Substitutions in a minibinder against 7-carboxy-7-deazaguanine synthase

The target was a bacterial 7-carboxy-7-deazaguanine synthase.

Target sequence: MCPRGRAPSPARPAPALPAPGPGPLRVSEVFASIQGEGPSAGTPSVFVRLQGCAVGCAWCDTKYSWNAAGGRATTLDALLAEVKAGAASNVVVTGGEPLEHPALGPLVAGLKGLGLRVEVETAGTELPPPVAVDQWNVSLKLAHSGVPEARRLRPAAIARFRDLGAWFKFVVGAEQDVDEVLLIQARYGLPSARVLLMPLGMRREEQEALMPAVVEWCRRHGFRFSPRLHILLWGPRRGV

Starting binder: MEKEEILTNKEINEASEKILDKGIGFSNFEEFFKRFKEEMSGVKEETLEERKEQIEQVYFDMMFGSR

Co-folded model of the target and the binder:
């Protein structure tokens, strides 16, 4: 859902500029914590949350506010130095949607150049850049998200991530969500060993209440259970 | 008092955390956004609407599992 244009005028100050190329990085936050989800849960990591908004497509015929409130601009070199100072061997690149960020490829290449292990968190709705990511964490959205299927399930992207050996994480809250995961698995040929179920909920108590059922669904279908460990530890706080 | 402010990511994150700390559940983003506007009652509605996409992203990240 795109925000509306600026005050008053369709005076198009942003569109008067050329379409941006791969510009400086915009970053929402960089922080040290542990990976809370997926096969690497518990791993000490530096998180790089990219501030995502595709400028050229910001129609794009519908205007965003372009004020600087959305993250901070930085350079690749400065960001790499910041990550190195975080003193972990694992980096999780996340965001809104990292695949929409034109600097994702250069960022991953730079992180790998520092000798770091790199994970990327994505909704899996676009093709990945041709870079060597150590672990693709693909969180496909289900119908309960309210996102239309054509937007959340992109066949070419899903097939590509499957062939790259990605881990597919699904947030489930009820039996019908698991039924949907089974249909997605069958449609796209996802290996059961690469399918993870996670409990729906933004609060510790919701997670704890649902976890036993999610574990049973995993046992029933041969899927892997994933916690959302950061929620269990700190609740729905950001930057932890 | 008249607020001409830019709603920052930090402010969005802090407001979202306060809403969730109250123990209120949400069935969809529109319910969450309604409570968000109440939490931010000192901010002009048009300022909130300008950042709605970011607020929605935070909601989805918290609800649907983007670390």
């Amino acid at each position: 859902m795109c925000p509306r244009g600026r005050a008053p005028s369709p005076a198009r100050p942003a569109p008067a500029l050329p379409a941006p190329g791969p510009g400086p990085l915009r970053v929402s936050e960089v922080f040290a914590s542990i990976q809370g989800e997926g096969p690497s849960a518990g791993t000490p990591s530096v998180f790089v949350r990219l501030q995502g908004c595709a400028v050229g497509c910001a129609w794009c015929d519908t205007k965003y506010s372009w004020n600087a409130a959305g993250g901070r601009a930085t350079t690749l070199d400065a960001l790499l130095a910041e990550v190195k100072a975080g003193a972990a061997s694992n980096v999780v690149v996340t965001g809104g949607e990292p695949l929409e960020h034109p600097a994702l490829g250069p960022l991953v290449a730079g992180l790998k150049g520092l000798g770091l292990r790199v994970e990327v968190e994505t909704a899996g709705t676009e093709l990945p850049p041709p870079v060597a990511v150590d672990q693709w964490n693909v969180s496909l959205k289900l119908a309960h998200s309210g996102v239309p299927e054509a937007r959340r399930l992109r066949p070419a992207a899903i097939a590509r991530f499957r062939d790259l050996g990605a881990w597919f994480k699904f947030v489930v809250g009820a039996e019908q969500d698991v039924d949907e995961v089974l249909l997605i698995q069958a449609r796209y040929g996802l290996p059961s060993a690469r399918v993870l179920l996670m409990p729906l909920g933004m609060r510790r108590e919701e997670q704890e209440a649902l976890m036993p059922a999610v574990v049973e669904w995993c046992r029933r279908h041969g899927f892997r259970f994933s916690p959302r460990l950061h929620i269990l530890l700190w609740g729905p706080r950001r930057g932890v | 008092m008249e607020k001409e402010e830019i709603l920052t990511n930090k402010e969005i994150n802090e407001a979202s955390e306060k809403i969730l700390d109250k123990g209120i559940g949400f069935s969809n983003f529109e319910e969450f956004f309604k409570r968000f506007k109440e939490e931010m009652s000192g901010v002009k509605e048009e300022t909130l609407e300008e950042r709605k996409e970011q607020i929605e992203q935070v909601y989805f990240d918290m609800m649907f599992g983007s670390r």

Every structure and every verdict on binding below came from prediction, and none was measured in an experiment.

The first candidate introduced p.Leu7His into the starting design, which served as the parent, meaning the best design so far. Binder Leu7 sat in a loop ahead of the first helix and only grazed target Ala69. The substitution was predicted to destabilize the complex and was dropped. The candidate could not be placed reliably on the target, an effect that so light an original contact did not explain.

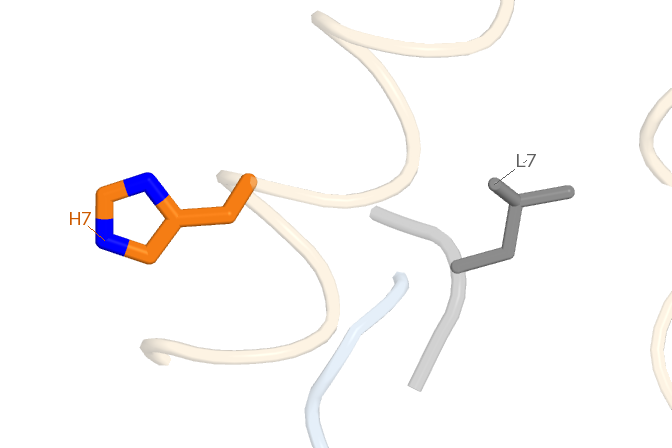
The p.Leu7His candidate is laid onto the parent's pose, with the old side chain gray and the new one orange; target residues, blue in these close-ups, are too distant to appear here. These views use one predicted model apiece and draw its polar contacts as dashes; only those that persist from model to model count as bonds in the text.

In p.Ser27Lys, a long, positively charged side chain replaced a loop serine that had no consistent contact with the target. Predicted stability stayed about the same, and the parent was retained. Lys27 found no lasting partner either, which suggested that this position contributed little to the interface.

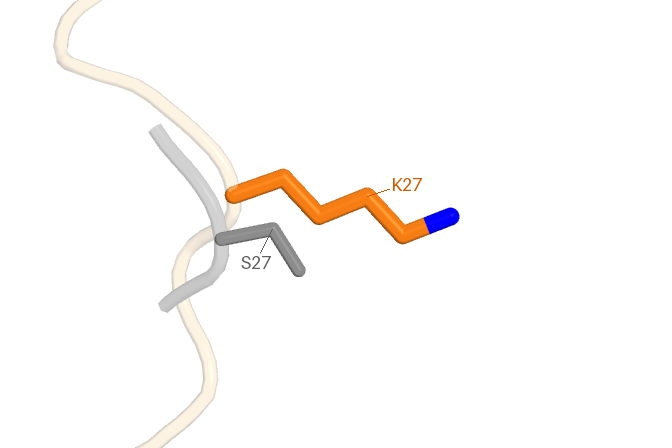
The site of p.Ser27Lys is shown, with no target residue near enough to draw.

Asp21, in the binder's first helix, also lacked a regular partner on the target, and p.Asp21Gly removed its side chain. This was predicted to stabilize the complex, so the candidate became the parent. Gly21 only brushed target Arg203 and Pro236. Elsewhere, binder Glu17 gained packing against target Arg238 and binder Arg67 against target Glu121, while binder Met63 lost contact with target Leu200. Removing the side chain may have let the helix settle differently, although the local contacts offered no clear explanation.

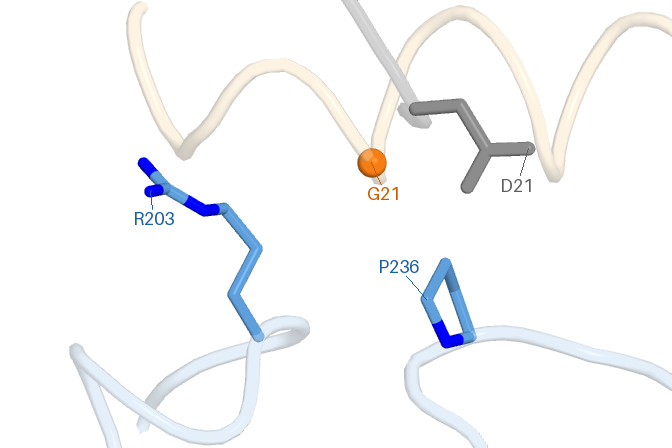
The p.Asp21Gly substitution appears beside target Arg203 and Pro236.

Near the binder's C terminus, p.Gly65Lys replaced a loop glycine whose backbone formed a hydrogen bond with target Ser139. A strong destabilization of the complex was predicted, and glycine was kept. No dependable binding arrangement emerged with lysine. Glycine fits tight spaces and adopts backbone angles that other residues resist, and either property could have mattered here.

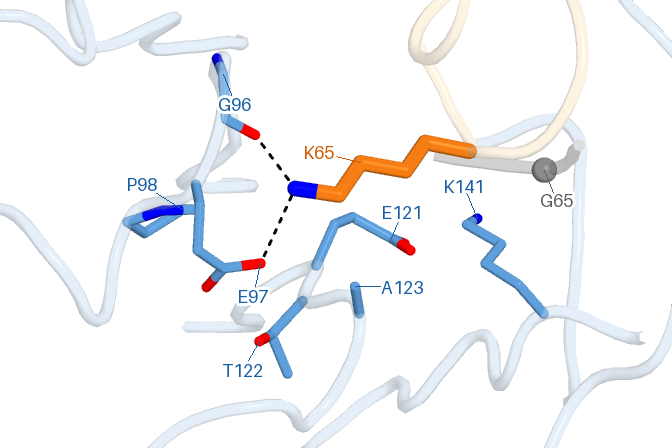
Target Gly96, Glu97, Pro98, Glu121, Thr122, Ala123 and Lys141 are drawn around p.Gly65Lys.

The substitution p.Ile24Glu put an acid in place of a hydrophobic loop residue whose backbone was hydrogen-bonded to target Glu206. It was predicted neither to stabilize nor to destabilize the complex appreciably, and it was not carried forward. Glu24 made no persistent target contact, and binder Glu17 stopped packing against target Arg238. Those interactions appeared to be dispensable in this setting.

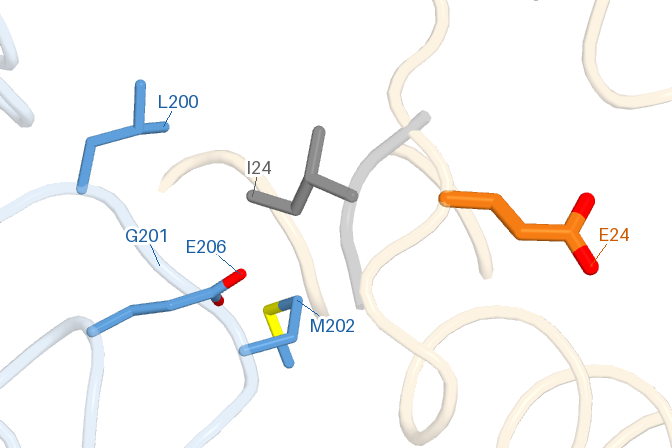
The p.Ile24Glu substitution is shown with target Leu200, Gly201, Met202 and Glu206.

Back in the first helix, p.Leu20Ile exchanged a leucine that rested against target Met202 and Pro236 for its isomer. The prediction was a less stable complex, so the parent stood. Ile20 touched the same target residues, leaving the result unexplained by contacts alone. Isoleucine branches closer to the backbone, and it may have suited the helix or this hydrophobic patch less well.

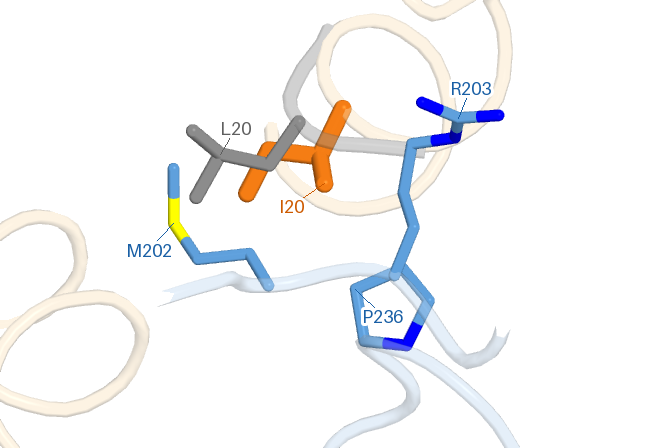
Target Met202, Arg203 and Pro236 accompany p.Leu20Ile.

Binder Met63, in the third helix, lay against target Met202 until p.Met63Gly stripped away its side chain. This candidate was predicted to destabilize the complex severely and was set aside. Its position on the target became uncertain. The likely costs were lost hydrophobic packing and a more flexible helix end, which this substitution could not tell apart.

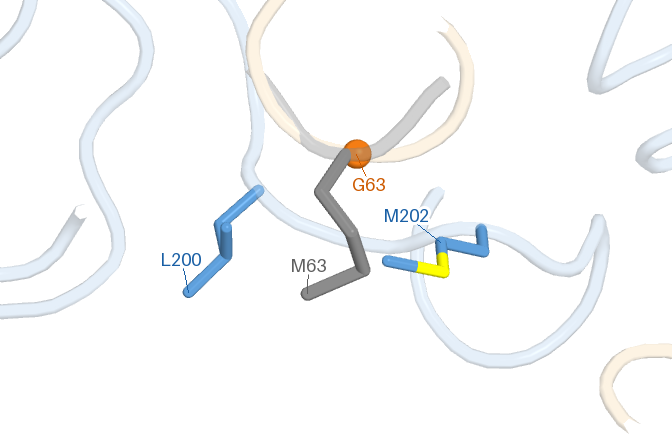
The p.Met63Gly site is seen with target Leu200 and Met202.

With p.Asn13Met, a longer, nonpolar side chain replaced a first-helix asparagine that packed against target Arg238. Predicted stability fell sharply, and Asn13 stayed. The methionine candidate yielded no trustworthy bound structure. A compact polar amide may have been a better neighbor for the charged arginine.

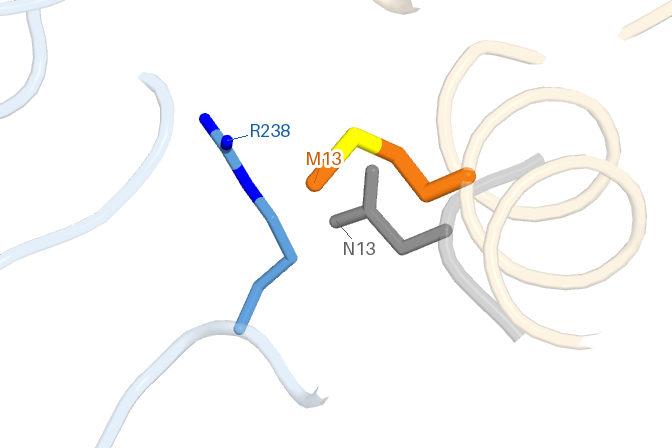
The p.Asn13Met substitution is drawn next to target Arg238.

Another candidate, p.Gly65Glu, placed a negative charge at the loop glycine whose backbone bonded to target Ser139. It was predicted to destabilize the complex greatly and was discarded. As with lysine, no reliable placement was found. Since opposite charges fared alike, the more plausible problem was side-chain bulk or the loss of glycine's backbone freedom.

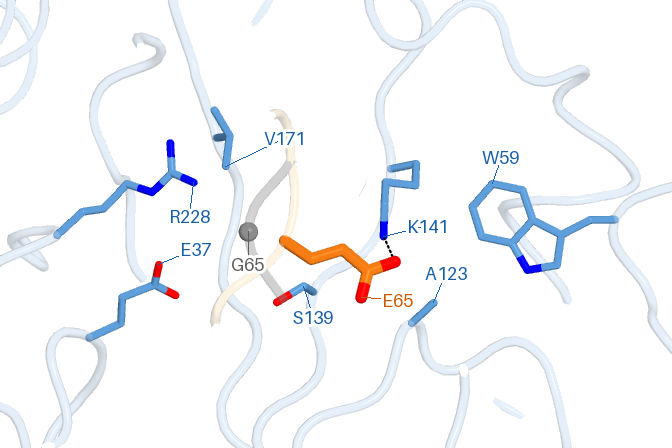
Target Glu37, Trp59, Ala123, Ser139, Lys141, Val171 and Arg228 are shown around p.Gly65Glu.

In the third helix, p.Met62His altered a residue that nestled against target Met202, Pro236 and Arg238 and used its backbone to hydrogen-bond with target Arg228. Histidine was predicted to destabilize the complex, leaving the parent in place. His62 kept the Met202, Pro236 and Arg228 contacts and added a hydrogen bond to the Pro236 backbone, but it no longer packed against Arg238. Binder Glu17 lost both its packing and its hydrogen bond with that arginine, and binder Arg67 lost its packing with target Glu121. New contacts of binder Glu17 with target Pro236 and binder Asp61 with target Arg238 apparently did not compensate. Flexible methionine probably filled this space better than a rigid, polar ring.

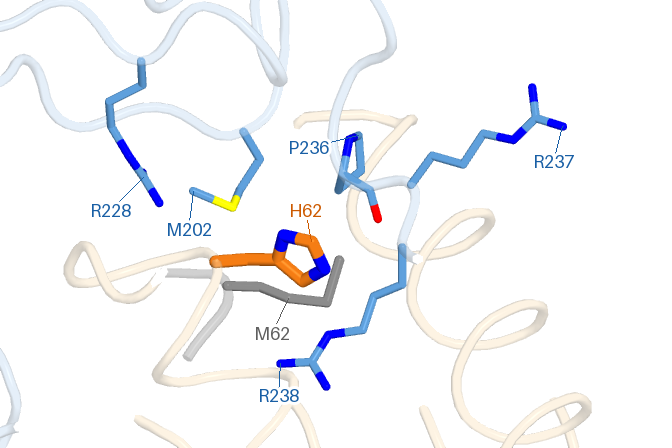
The p.Met62His substitution appears among target Met202, Arg228, Pro236, Arg237 and Arg238.

The charge reversal p.Glu17Lys changed a first-helix residue that lay along target Arg237 and Arg238 and hydrogen-bonded to the Arg238 backbone. The complex was predicted to be far less stable, and the substitution was rejected. The modelling gave no well-defined binding mode. Lysine would bring positive charge close to both arginines and could not accept a hydrogen bond as glutamate can, which probably accounted for the loss.

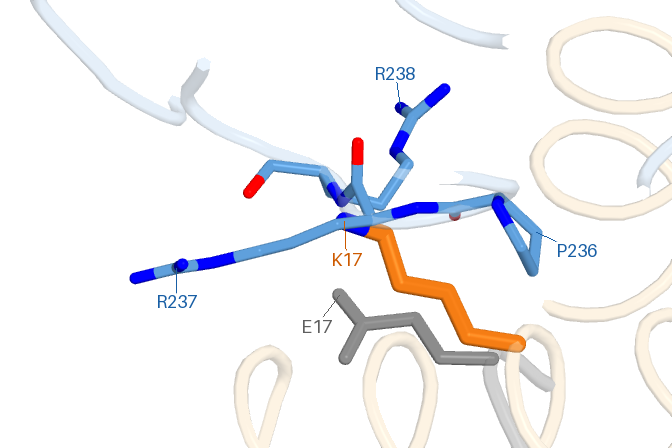
The p.Glu17Lys candidate is laid onto the parent's pose beside target Pro236, Arg237 and Arg238.

Gly25 lay in a binder loop without any sustained target contact, and p.Gly25Lys gave it a long, basic side chain. The substitution was predicted to stabilize the complex and joined p.Asp21Gly in the new parent. Lys25 formed a salt bridge with target Glu206. Binder Asn9 also gained a hydrogen bond to target Ser28, and the backbone of binder Arg67 gained one to target Glu121, while binder Leu20 lost its packing with target Pro236. Reaching a complementary charge was the simplest explanation, though the distant adjustments may have contributed.

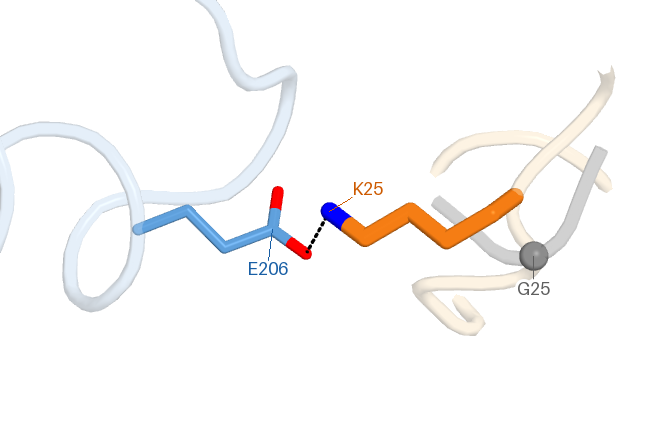
The p.Gly25Lys substitution is shown with target Glu206.

The candidate p.Asp61Leu made a third-helix position hydrophobic. Asp61 had formed a salt bridge with target Arg238 in the starting design, but in this parent it only skimmed target Arg49, Gly95, Gly96, Arg228 and Arg238. Leucine was predicted to destabilize the complex markedly and was not kept. No credible docked arrangement resulted. An acid among arginines may provide electrostatic balance even without close contacts, and leucine could offer none.

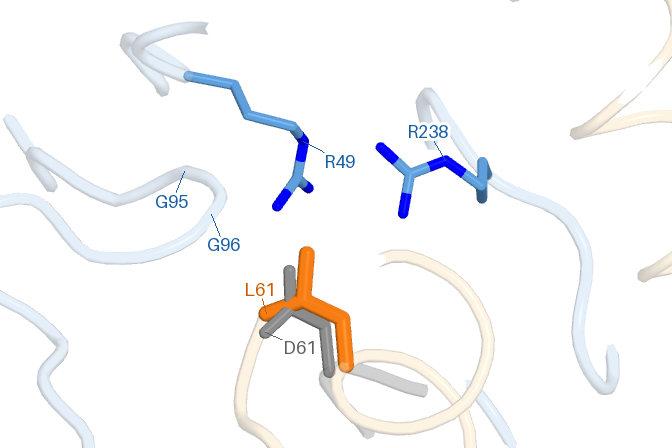
Target Arg49, Gly95, Gly96 and Arg238 are drawn around p.Asp61Leu.

At the end of the same helix, p.Phe64Tyr added a hydroxyl to a ring that pressed against target Lys141, His144 and Ser145. The predicted stability of the complex was essentially unchanged, so phenylalanine remained. Tyr64 preserved those contacts, reached target Val171 and hydrogen-bonded to the backbone of target His144. The new bond may only have repaid the cost of taking the hydroxyl out of water.

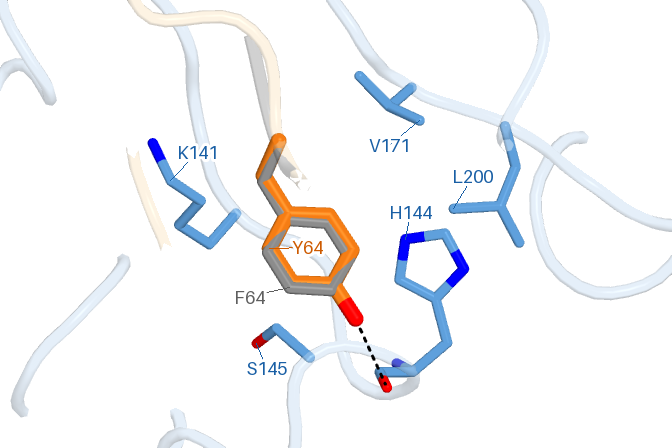
The p.Phe64Tyr substitution is seen with target Lys141, His144, Ser145, Val171 and Leu200.

One helical turn earlier, p.Phe60Leu reduced the size of a hydrophobic residue that leaned on target Ser145 and Val147. The prediction was a more stable complex, and this candidate became the parent. Leu60 kept only the Val147 contact. Binder Glu56 gained a salt bridge with target Arg151 and binder Val58 packed against target Arg238, while the backbone of binder Gly65 lost a hydrogen bond to target Lys169. The smaller side chain may have let neighboring residues of the helix approach the target more closely.

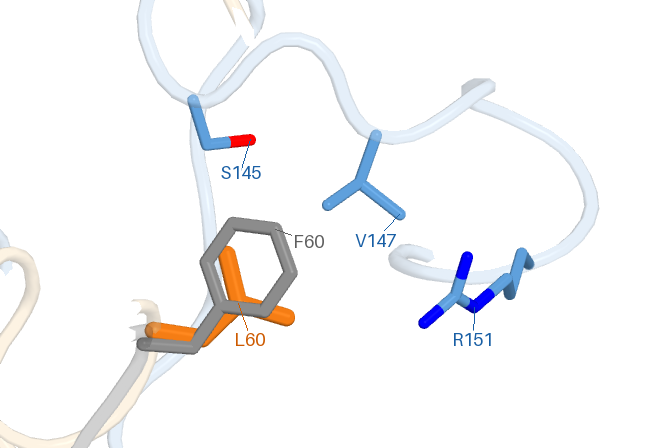
Target Ser145, Val147 and Arg151 appear alongside p.Phe60Leu.

The substitution p.Asn28Ser shortened a polar loop residue that lightly touched target Ser145 and Gly146. It had little effect on predicted stability, and the parent was kept. Ser28 still grazed Ser145, and binder Glu17 lost its packing with target Pro236. Position 28 seemed too peripheral for this modest change to matter.

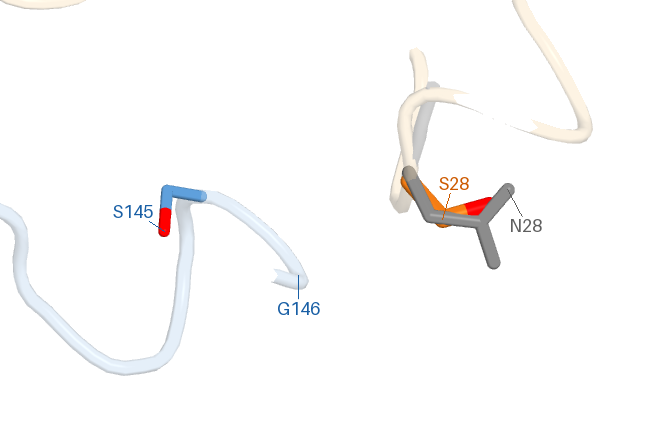
The p.Asn28Ser substitution is drawn with target Ser145 and Gly146.

The best design overall carried p.Asp21Gly/p.Gly25Lys/p.Phe60Leu. Together, these substitutions were predicted to stabilize the complex greatly relative to the start, and the interface was modelled with confidence.

Final binder: MEKEEILTNKEINEASEKILGKGIKFSNFEEFFKRFKEEMSGVKEETLEERKEQIEQVYLDMMFGSR

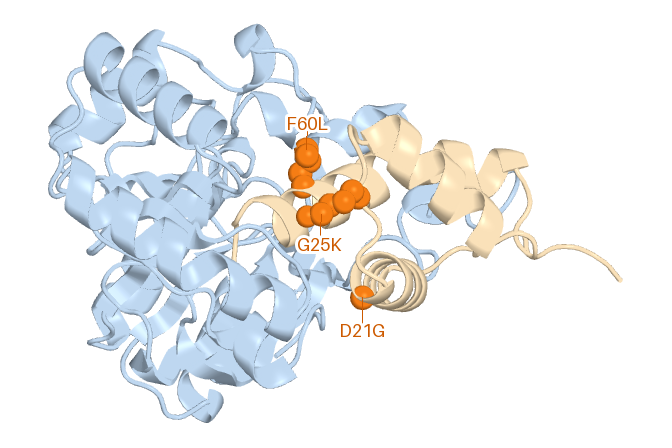
The whole final complex is shown with the target pale blue, the binder pale orange and the side chains that differ from the start as orange spheres.

Against this target, the predictions favored an interface carried by the binder's first helix, third helix and C-terminal tail. Around target Met202, they preferred hydrophobic side chains of particular shapes, namely binder Leu20, Met62 and Met63. Near target Arg238 and the surrounding arginines, they preferred acidic Glu17 and Asp61 and small, polar Asn13. Binder position 64 accepted either phenylalanine or tyrosine, while position 65 did best as glycine. Binder Arg67 made extensive contacts, including hydrogen bonds to target Ser33 and His230, but was never varied, so its importance remained untested.

Around that core, the predictions favored glycine over aspartate at binder position 21, leucine over phenylalanine at 60, and lysine at 25, within reach of target Glu206, although that salt bridge was not among the steady contacts of the final model. Positions 24, 27 and 28 tolerated the substitutions tried. The changes to avoid were bulky side chains at 65, positive charge at 17, hydrophobic replacements at 13 or 61, histidine at 7 or 62, isoleucine at 20, and loss of the side chain at 63.